# Fitting a nanobody to a ferredoxin-type surface

How do you cover a patch of protein that is both greasy and charged? This site sets loops carrying phenylalanine, isoleucine and cysteine beside positively charged lysines. A binder has to bury the nonpolar surface without stranding polar groups that would otherwise sit comfortably in water.

The target is a 4Fe-4S ferredoxin-type domain-containing protein from unclassified Bacteroidota, possibly just one domain of it. The binder is a 114-residue nanobody (VHH). Every structure and binding effect here is computed, and none is measured.

Target sequence: MKLNFFNYNNTKTDFISLNTKNCKACWKCISNCPEKIITKIVFFNHRHISLKDPNKCIGCFTCIKVCKFETIIKII

Starting nanobody: QVQLVESGGGLVQVGGSLRLSCVVSGSTFRYALIGWYRQAPGKRREMVADINFLDETDYAGSVKGRFTISRDNAKKTSYLQMNNVKPEDTGVYYCRLLFRGDYWGQGTQVTVSS

This is the structural model for those sequences.
């Protein structure tokens, strides 16, 4: 089994894509993800969401519902 | 495959009440984002209400305080309770399900008579 520190698709699942430039760091999407695949990046001036386990996305689109800033885009 | 069937539409007097139902088959219901939308003749389809798997709801400003969205996971059914209806509530009401796809019902007509 191979541990993967970096996921090359850390902004995309089969159902959604992140435009992290639009993220305002409200974190509402993190608490609303049933598989808890959304994580925060806080590093100097960078405050936005990222994905830690994109393959676990179940396609519920709740994250899009709660995001007011067009950070999370349906790609289906 | 995935089917959404709306029912409960019809004629209702101004100030009256009506309950719409949307029965879902062929998809996991529990985690779905369920929405109700409406379209009046000559107008764009607009969001009325939605509800997520945590039972968090949102409403269009024009229906807030009068309409209530709910869901019943055991019956795979969403309800839209319409109270104190107004003439501007007239239109075709559509159920929408977002789970691994984006699915719409065929709609049910609501007509508010004065």
């Amino acid at each position: 089994m191979k541990l993967n520190f970096f996921n090359y698709n850390n902004t995309k699942t089969d159902f959604i894509s992140l435009n992290t430039k639009n993220c305002k760091a409200c974190w509402k999407c993190i608490s609303n993800c049933p598989e808890k695949i959304i994580t925060k990046i806080v590093f100097f001036n960078h405050r936005h969401i990222s994905l830690k386990d994109p393959n676990k996305c179940i396609g519920c689109f709740t994250c899009i519902k709660v995001c007011k800033f067009e950070t999370i885009i349906k790609i289906i | 495959q995935v089917q959404l069937v709306e029912s409960g539409g019809g004629l209702v007097q101004v100030g009256g009440s009506l309950r719409l139902s949307c029965v879902v088959s062929g998809s996991t219901f529990r985690y779905a984002l369920i929405g109700w939308y409406r379209q009046a003749p000559g107008k764009r389809r607009e969001m009325v209400a939605d509800i997520n798997f945590l039972d968090e709801t949102d409403y269009a400003g024009s229906v807030k305080g009068r309409f209530t969205i709910s869901r019943d996971n055991a019956k795979k059914t969403s309800y839209l309770q319409m109270n104190n209806v107004k003439p501007e509530d007239t239109g075709v009401y559509y159920c929408r399900l977002l789970f691994r796809g984006d699915y719409w019902g065929q709609g049910t007509q609501v007509t508010v008579s004065s």

Numbering runs sequentially along each chain, without an antibody scheme. Swaps are always in the binder, mostly in its recognition loops, CDR1 to CDR3. Each variant is built on and compared with the best so far, the working design.

## 1. p.Thr28Ser and p.Leu33Tyr

In CDR1, Thr28 has no lasting target contact, while Leu33 rests against the target's Lys65. Would this variant bind better or worse?

Result: Better, by prediction, so both swaps carry forward. The binder shifts, and Tyr33 meets the target's Cys60 and Phe61, while Ser28 remains uninvolved. The binder's Leu98 also reaches target Ile76. An aromatic ring plausibly suits this nonpolar patch, though the swaps are not tested separately.

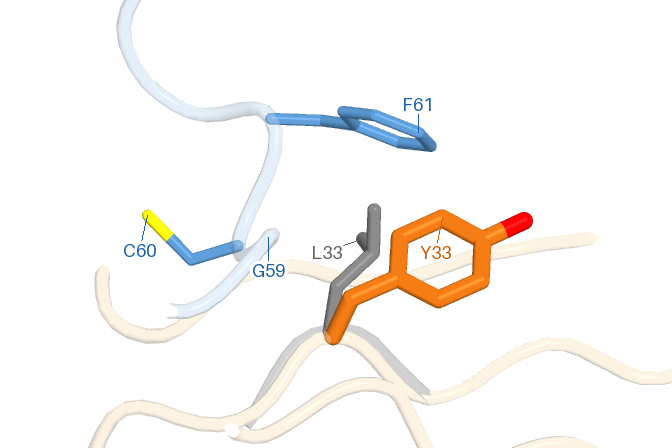
p.Leu33Tyr near target Gly59, Cys60 and Phe61, with the old binder overlaid on the new pose: old side chain gray, new orange, target residues blue. Throughout, dashed lines are the polar contacts of just the one model drawn; the text follows the consensus of the predictions, so the two can differ.

## 2. p.Phe99Met and p.Arg100Glu

In CDR3, both residues now lie against the target's Ile58 and hydrogen-bond to it, backbone to backbone. Arg100 also forms a salt bridge with target Glu35 and a hydrogen bond to target Lys56's backbone. Is this change favorable?

Result: No, it is predicted to be strongly unfavorable, with no reliable binding arrangement. Placing a negative charge near Glu35 could cause repulsion, but losing the ring at 99 may matter too.

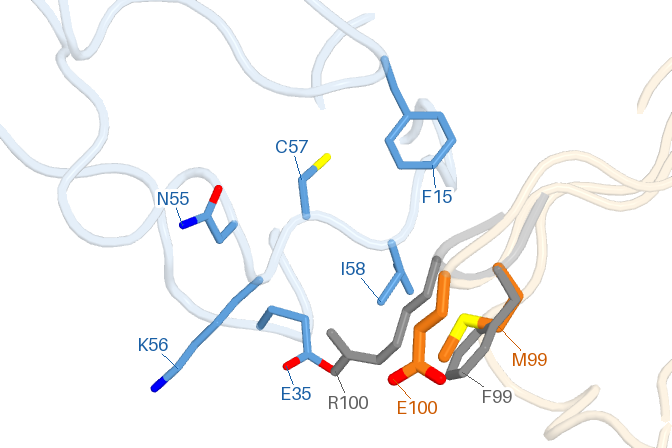
p.Phe99Met and p.Arg100Glu overlaid on the earlier pose, near target Glu35, Lys56 and Ile58.

## 3. p.Tyr33Asn

Tyr33 covers the target's Cys60 and Phe61. Does asparagine here make the association less stable?

Result: Yes, much less stable in the prediction, and the binder's placement becomes uncertain. This lone swap shows that position 33 matters. A short, polar amide is probably a poor substitute for a broad ring against nonpolar side chains.

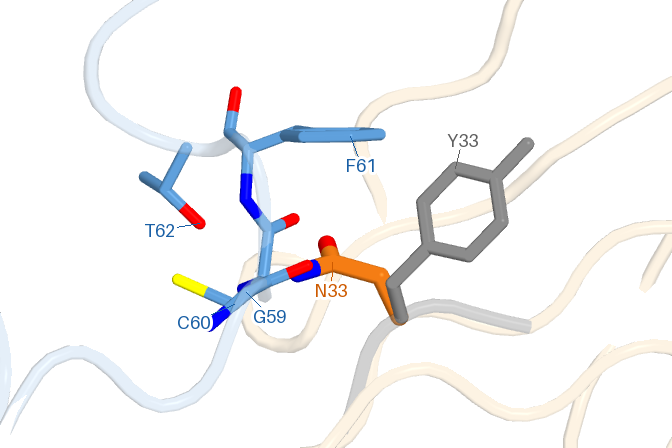
p.Tyr33Asn overlaid on the earlier pose, near target Cys60 and Phe61.

## 4. p.Arg96Ser and p.Phe99Val

In CDR3, Arg96 only grazes the target's Ile76, while Phe99 contacts target Ile58 through packing and a backbone hydrogen bond. What do smaller residues do to affinity?

Result: They sharply lower predicted affinity, leaving no dependable complex. Valine may cover too little of Ile58, although the loss of Arg96 could also contribute.

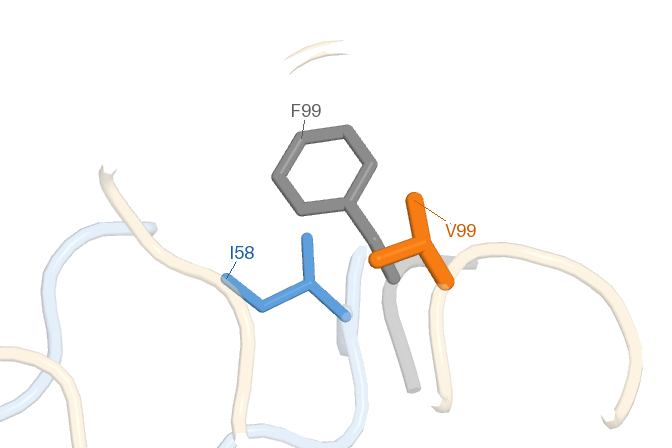
p.Phe99Val overlaid on the earlier pose, beside target Ile58.

## 5. p.Arg96Tyr and p.Arg100Tyr

Arg96 brushes the target's Ile76, and Arg100 engages target Glu35, Lys56 and Ile58. True or false: tyrosines here make a weaker binder.

Result: True, it is predicted to be far weaker, with no trustworthy fit. Tyrosine cannot form the salt bridge to Glu35, which is one possible cause, but both arginines disappear together.

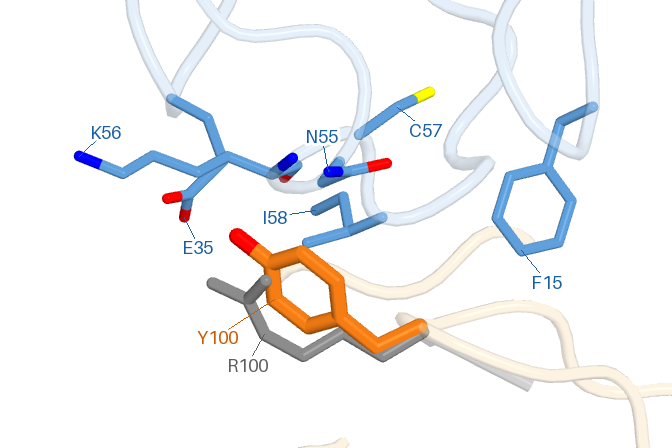
p.Arg100Tyr overlaid on the earlier pose, near target Glu35, Lys56 and Ile58.

## 6. p.Leu54Val and p.Gly101Pro

Leu54 in CDR2 leans on the target's Thr62, and Gly101 in CDR3 skims target Phe15. Which way does affinity shift?

Result: Steeply downward, by prediction, and the binder finds no convincing position. Proline restricts the backbone and could distort CDR3, while the shorter valine might fall short of Thr62.

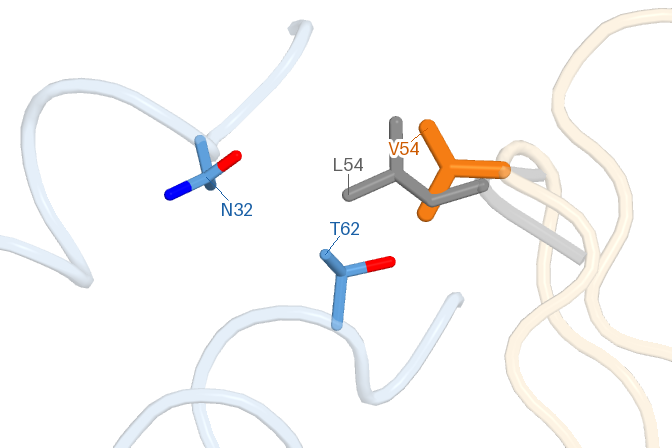
p.Leu54Val overlaid on the earlier pose, near target Asn32 and Thr62.

## 7. p.Asp58Gln

The binder's Asp58, in CDR2, forms a salt bridge with Lys65 on a target helix. Would glutamine bind better or worse?

Result: Far worse in the prediction, with no reliable complex. Glutamine can hydrogen-bond but is neutral, so this single swap suggests that pairing with the lysine's charge is important.

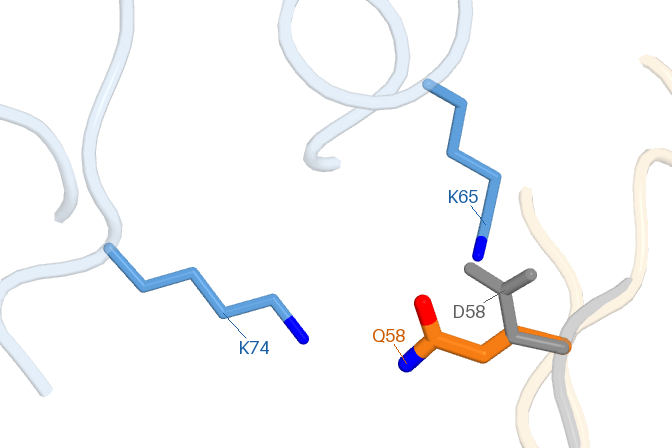
p.Asp58Gln overlaid on the earlier pose, near target Lys65 and Lys74.

## 8. p.Phe53Leu and p.Arg96Trp

Phe53 in CDR2 nestles against the target's Pro34, Cys60 and Thr62, while Arg96 lightly touches target Ile76. Is this pair of swaps favorable?

Result: No, it is computed to be very unfavorable, and the binding geometry is left in doubt. Leucine lacks a flat face to lay against proline, and tryptophan may crowd the base of CDR3. Either could be responsible.

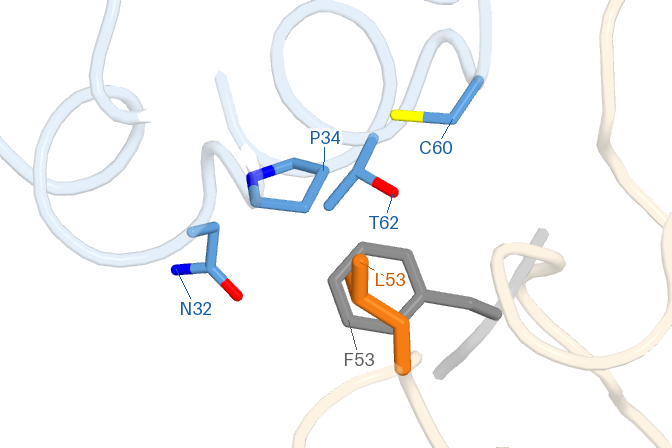
p.Phe53Leu near target Pro34, Cys60 and Thr62.

## 9. p.Leu98Val

Leu98 in CDR3 sits among the target's Phe15, Gly59, Phe61 and Ile76. Does trimming it to valine make the association less stable?

Result: No, the predicted association becomes much more stable, and Val98 joins the working design. It keeps the same partners, and the binder's Asp102 now rests on target Ile76. The contacts hardly explain so large a gain. Perhaps the compact, branched side chain seats better or steadies the loop.

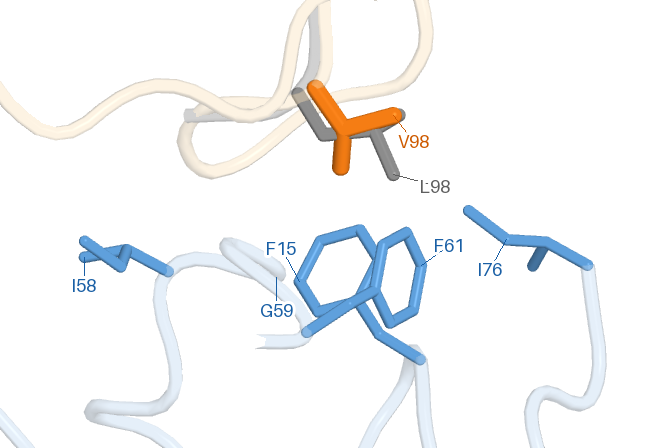
p.Leu98Val among target Phe15, Gly59, Phe61 and Ile76.

## 10. p.Asp50Gly and p.Arg96Lys

Asp50 in CDR2 pairs with the target's Lys65, and Arg96 now lies against target Ile76. What do these swaps do to affinity?

Result: Predicted affinity falls a long way, and no credible arrangement emerges. Lysine preserves the charge at 96, whereas glycine erases a salt bridge. That makes position 50 the likelier cause, without proving it.

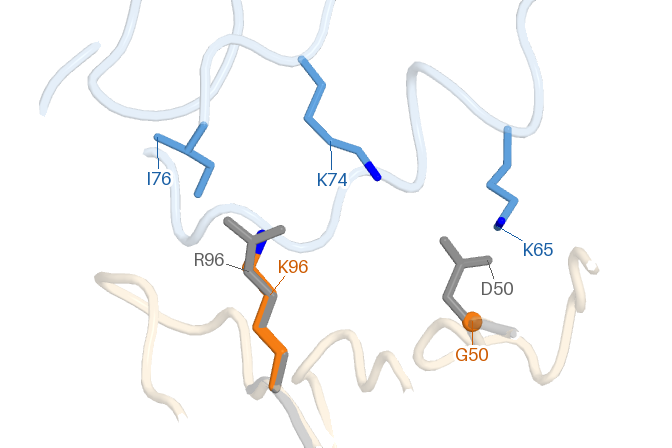
p.Asp50Gly and p.Arg96Lys overlaid on the earlier pose, near target Lys65, Lys74 and Ile76.

## 11. p.Gly101Tyr and p.Asp102Leu

In CDR3, Gly101 grazes the target's Phe15, and Asp102 rests on target Ile76. True or false: this variant is a weaker binder.

Result: True, it is predicted to be much weaker. The new residues make similar contacts, but Val98 loses target Phe61 and Ile76, and the binder's Arg96 ends up near the like-charged target Lys74. The added bulk or the lost negative charge may unsettle the loop.

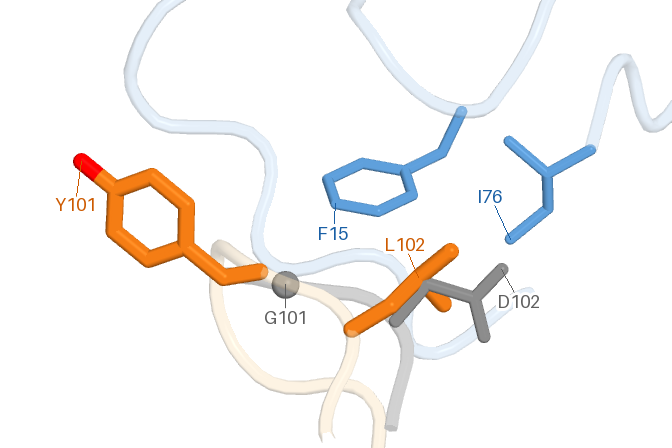
p.Gly101Tyr and p.Asp102Leu near target Phe15 and Ile76.

## 12. p.Asp50Val and p.Arg100Lys

Asp50 forms a salt bridge with the target's Lys65. Arg100 forms one with target Glu35 and also holds target Ile58. In which direction does affinity move?

Result: Sharply downward, by prediction, with no dependable placement. Valine, like glycine earlier, cannot answer Lys65's charge. Lysine at 100 stays positive, but may not reproduce arginine's reach and shape.

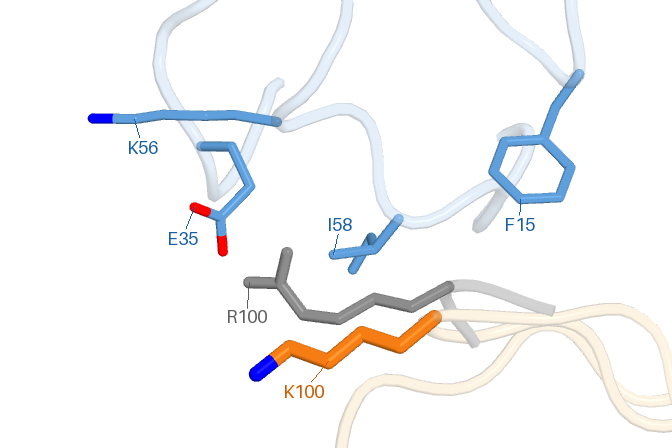
p.Arg100Lys overlaid on the earlier pose, near target Glu35, Lys56 and Ile58.

## 13. p.Phe53Tyr and p.Phe99Tyr

Phe53 contacts the target's Pro34, Cys60 and Thr62, and Phe99 lies on target Ile58. With a hydroxyl added to each ring, how would this variant bind compared with the working design?

Result: Better, in the prediction, and both tyrosines are carried forward. Tyr53 gives up Cys60 but keeps Pro34 and Thr62, and hydrogen-bonds to the backbone of target Asn32. Tyr99 stays on Ile58, and the binder's Asn52 gains contact with target Lys65. The new hydrogen bond is a plausible explanation, though neither swap is isolated.

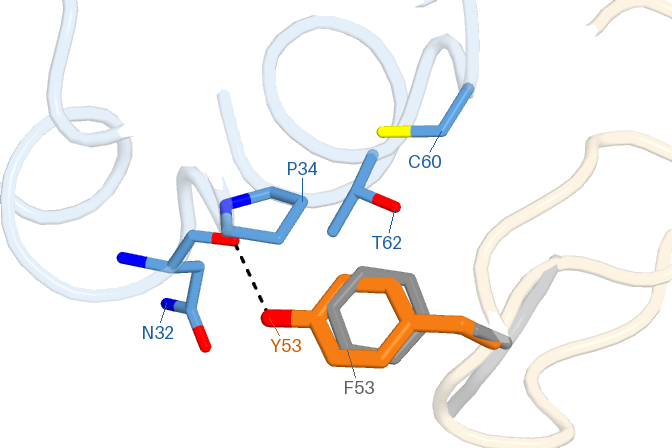
p.Phe53Tyr near target Asn32, Pro34 and Thr62.

## 14. p.Tyr33Leu and p.Tyr53Phe

Tyr33 covers the target's Cys60 and Phe61, while Tyr53 touches target Pro34 and Thr62 and bonds to target Asn32's backbone. Is restoring the starting residues favorable?

Result: No, it is predicted to be strongly unfavorable, without a reliable complex. Phenylalanine cannot make the hydroxyl's bond, and leucine offers less surface than a ring. Either loss may matter, although the starting design manages with both residues.

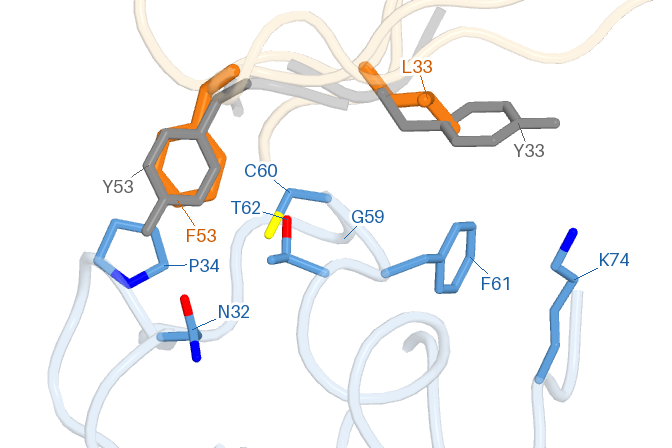
p.Tyr33Leu and p.Tyr53Phe near target Asn32, Pro34, Cys60 and Phe61.

## 15. p.Tyr33Gly and p.Asn52Phe

Tyr33 lies on the target's Cys60 and Phe61, and Asn52 in CDR2 touches target Lys65. Does moving the aromatic bulk to position 52 destabilize the association?

Result: Yes, severely, by prediction. Gly33 only skims target Gly59 and Cys60. Phe52 reaches Phe61 and Lys65, and the binder's Thr57 gains a backbone hydrogen bond to Lys65. However, Asp50 loses its salt bridge to that lysine, and Arg96 approaches target Lys74. The new ring apparently cannot offset these costs.

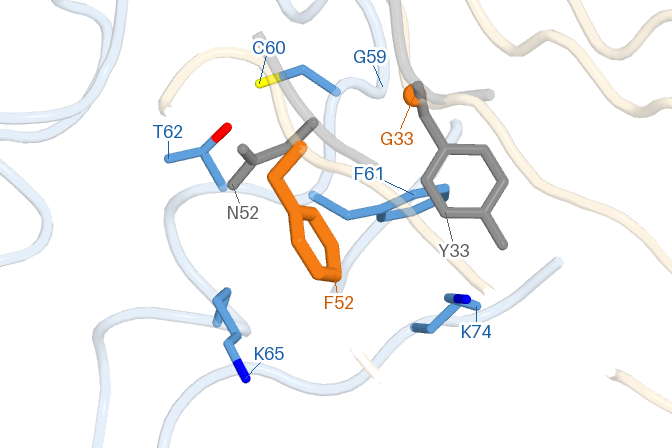
p.Tyr33Gly and p.Asn52Phe near target Cys60, Phe61 and Lys65.

## 16. p.Tyr33Leu and p.Tyr99Ser

Tyr33 rests on the target's Cys60 and Phe61, and Tyr99 on target Ile58. What does this pair do to affinity?

Result: It greatly lowers predicted affinity. Leu33 keeps both partners, but Ser99 scarcely reaches Ile58. Val98 loses target Phe61 and Ile76, and Asn52 loses target Lys65, although Thr57 gains a backbone hydrogen bond there. The two rings may help seat their neighbors as well as themselves.

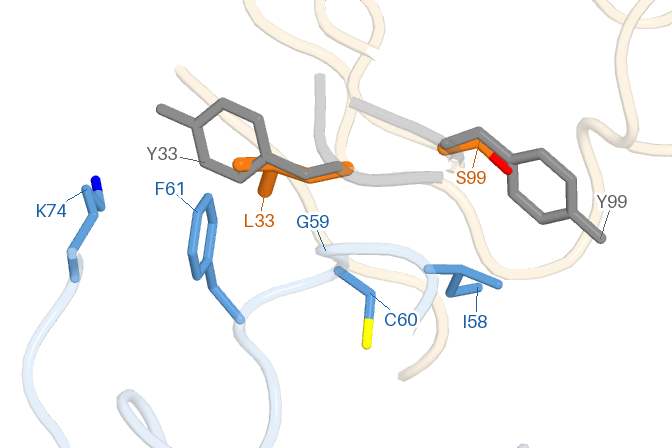
p.Tyr33Leu and p.Tyr99Ser near target Ile58, Cys60 and Phe61.

## 17. p.Tyr31Trp and p.Tyr53Asp

Tyr31 in CDR1 and Tyr53 both touch the target's Pro34, with Tyr53 also engaging target Asn32 and Thr62. True or false: these swaps weaken binding.

Result: True, predicted binding is far weaker, and the placement is uncertain. Aspartate brings a charge to an uncharged patch, and tryptophan may be too bulky beside Pro34.

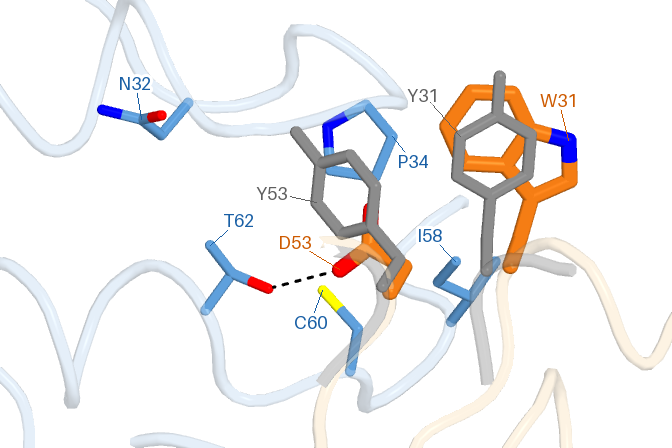
p.Tyr31Trp and p.Tyr53Asp near target Asn32, Pro34 and Thr62.

## What this target wants

The best design is variant 13, carrying p.Thr28Ser, p.Leu33Tyr, p.Phe53Tyr, p.Leu98Val and p.Phe99Tyr. It is predicted to bind far better than the starting nanobody, with a confidently modelled interface.

Final nanobody: QVQLVESGGGLVQVGGSLRLSCVVSGSSFRYAYIGWYRQAPGKRREMVADINYLDETDYAGSVKGRFTISRDNAKKTSYLQMNNVKPEDTGVYYCRLVYRGDYWGQGTQVTVSS

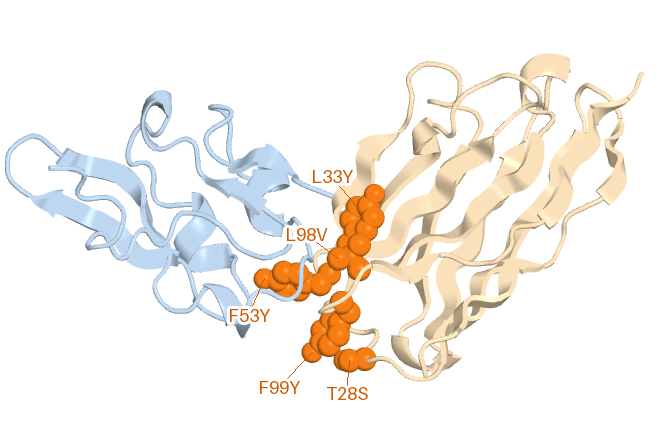
The final complex, target pale blue and binder pale orange, with side chains that differ from the start as orange spheres.

The predictions favor aromatic rings over the target's nonpolar loops: Tyr33 on Cys60 and Phe61, Tyr99 on Ile58, and Tyr31 and Tyr53 on Pro34, with Tyr53 also bonding to Asn32's backbone. At binder position 98, they prefer compact valine among target Phe15, Gly59, Phe61 and Ile76.

They also favor acids facing the lysines. The binder's Asp50 and Asp58 pair with target Lys65, and Asp50 reaches target Lys74 too in the final model. Arg100 holds target Ile58 through packing and a backbone hydrogen bond.

The clearest evidence concerns binder positions 33, 58 and 98, each changed alone. The rest comes from paired swaps and is less certain. On these predictions, avoid shrinking the rings, neutralizing the CDR2 aspartates, replacing Arg96 or Arg100, or adding bulk or rigidity around Gly101.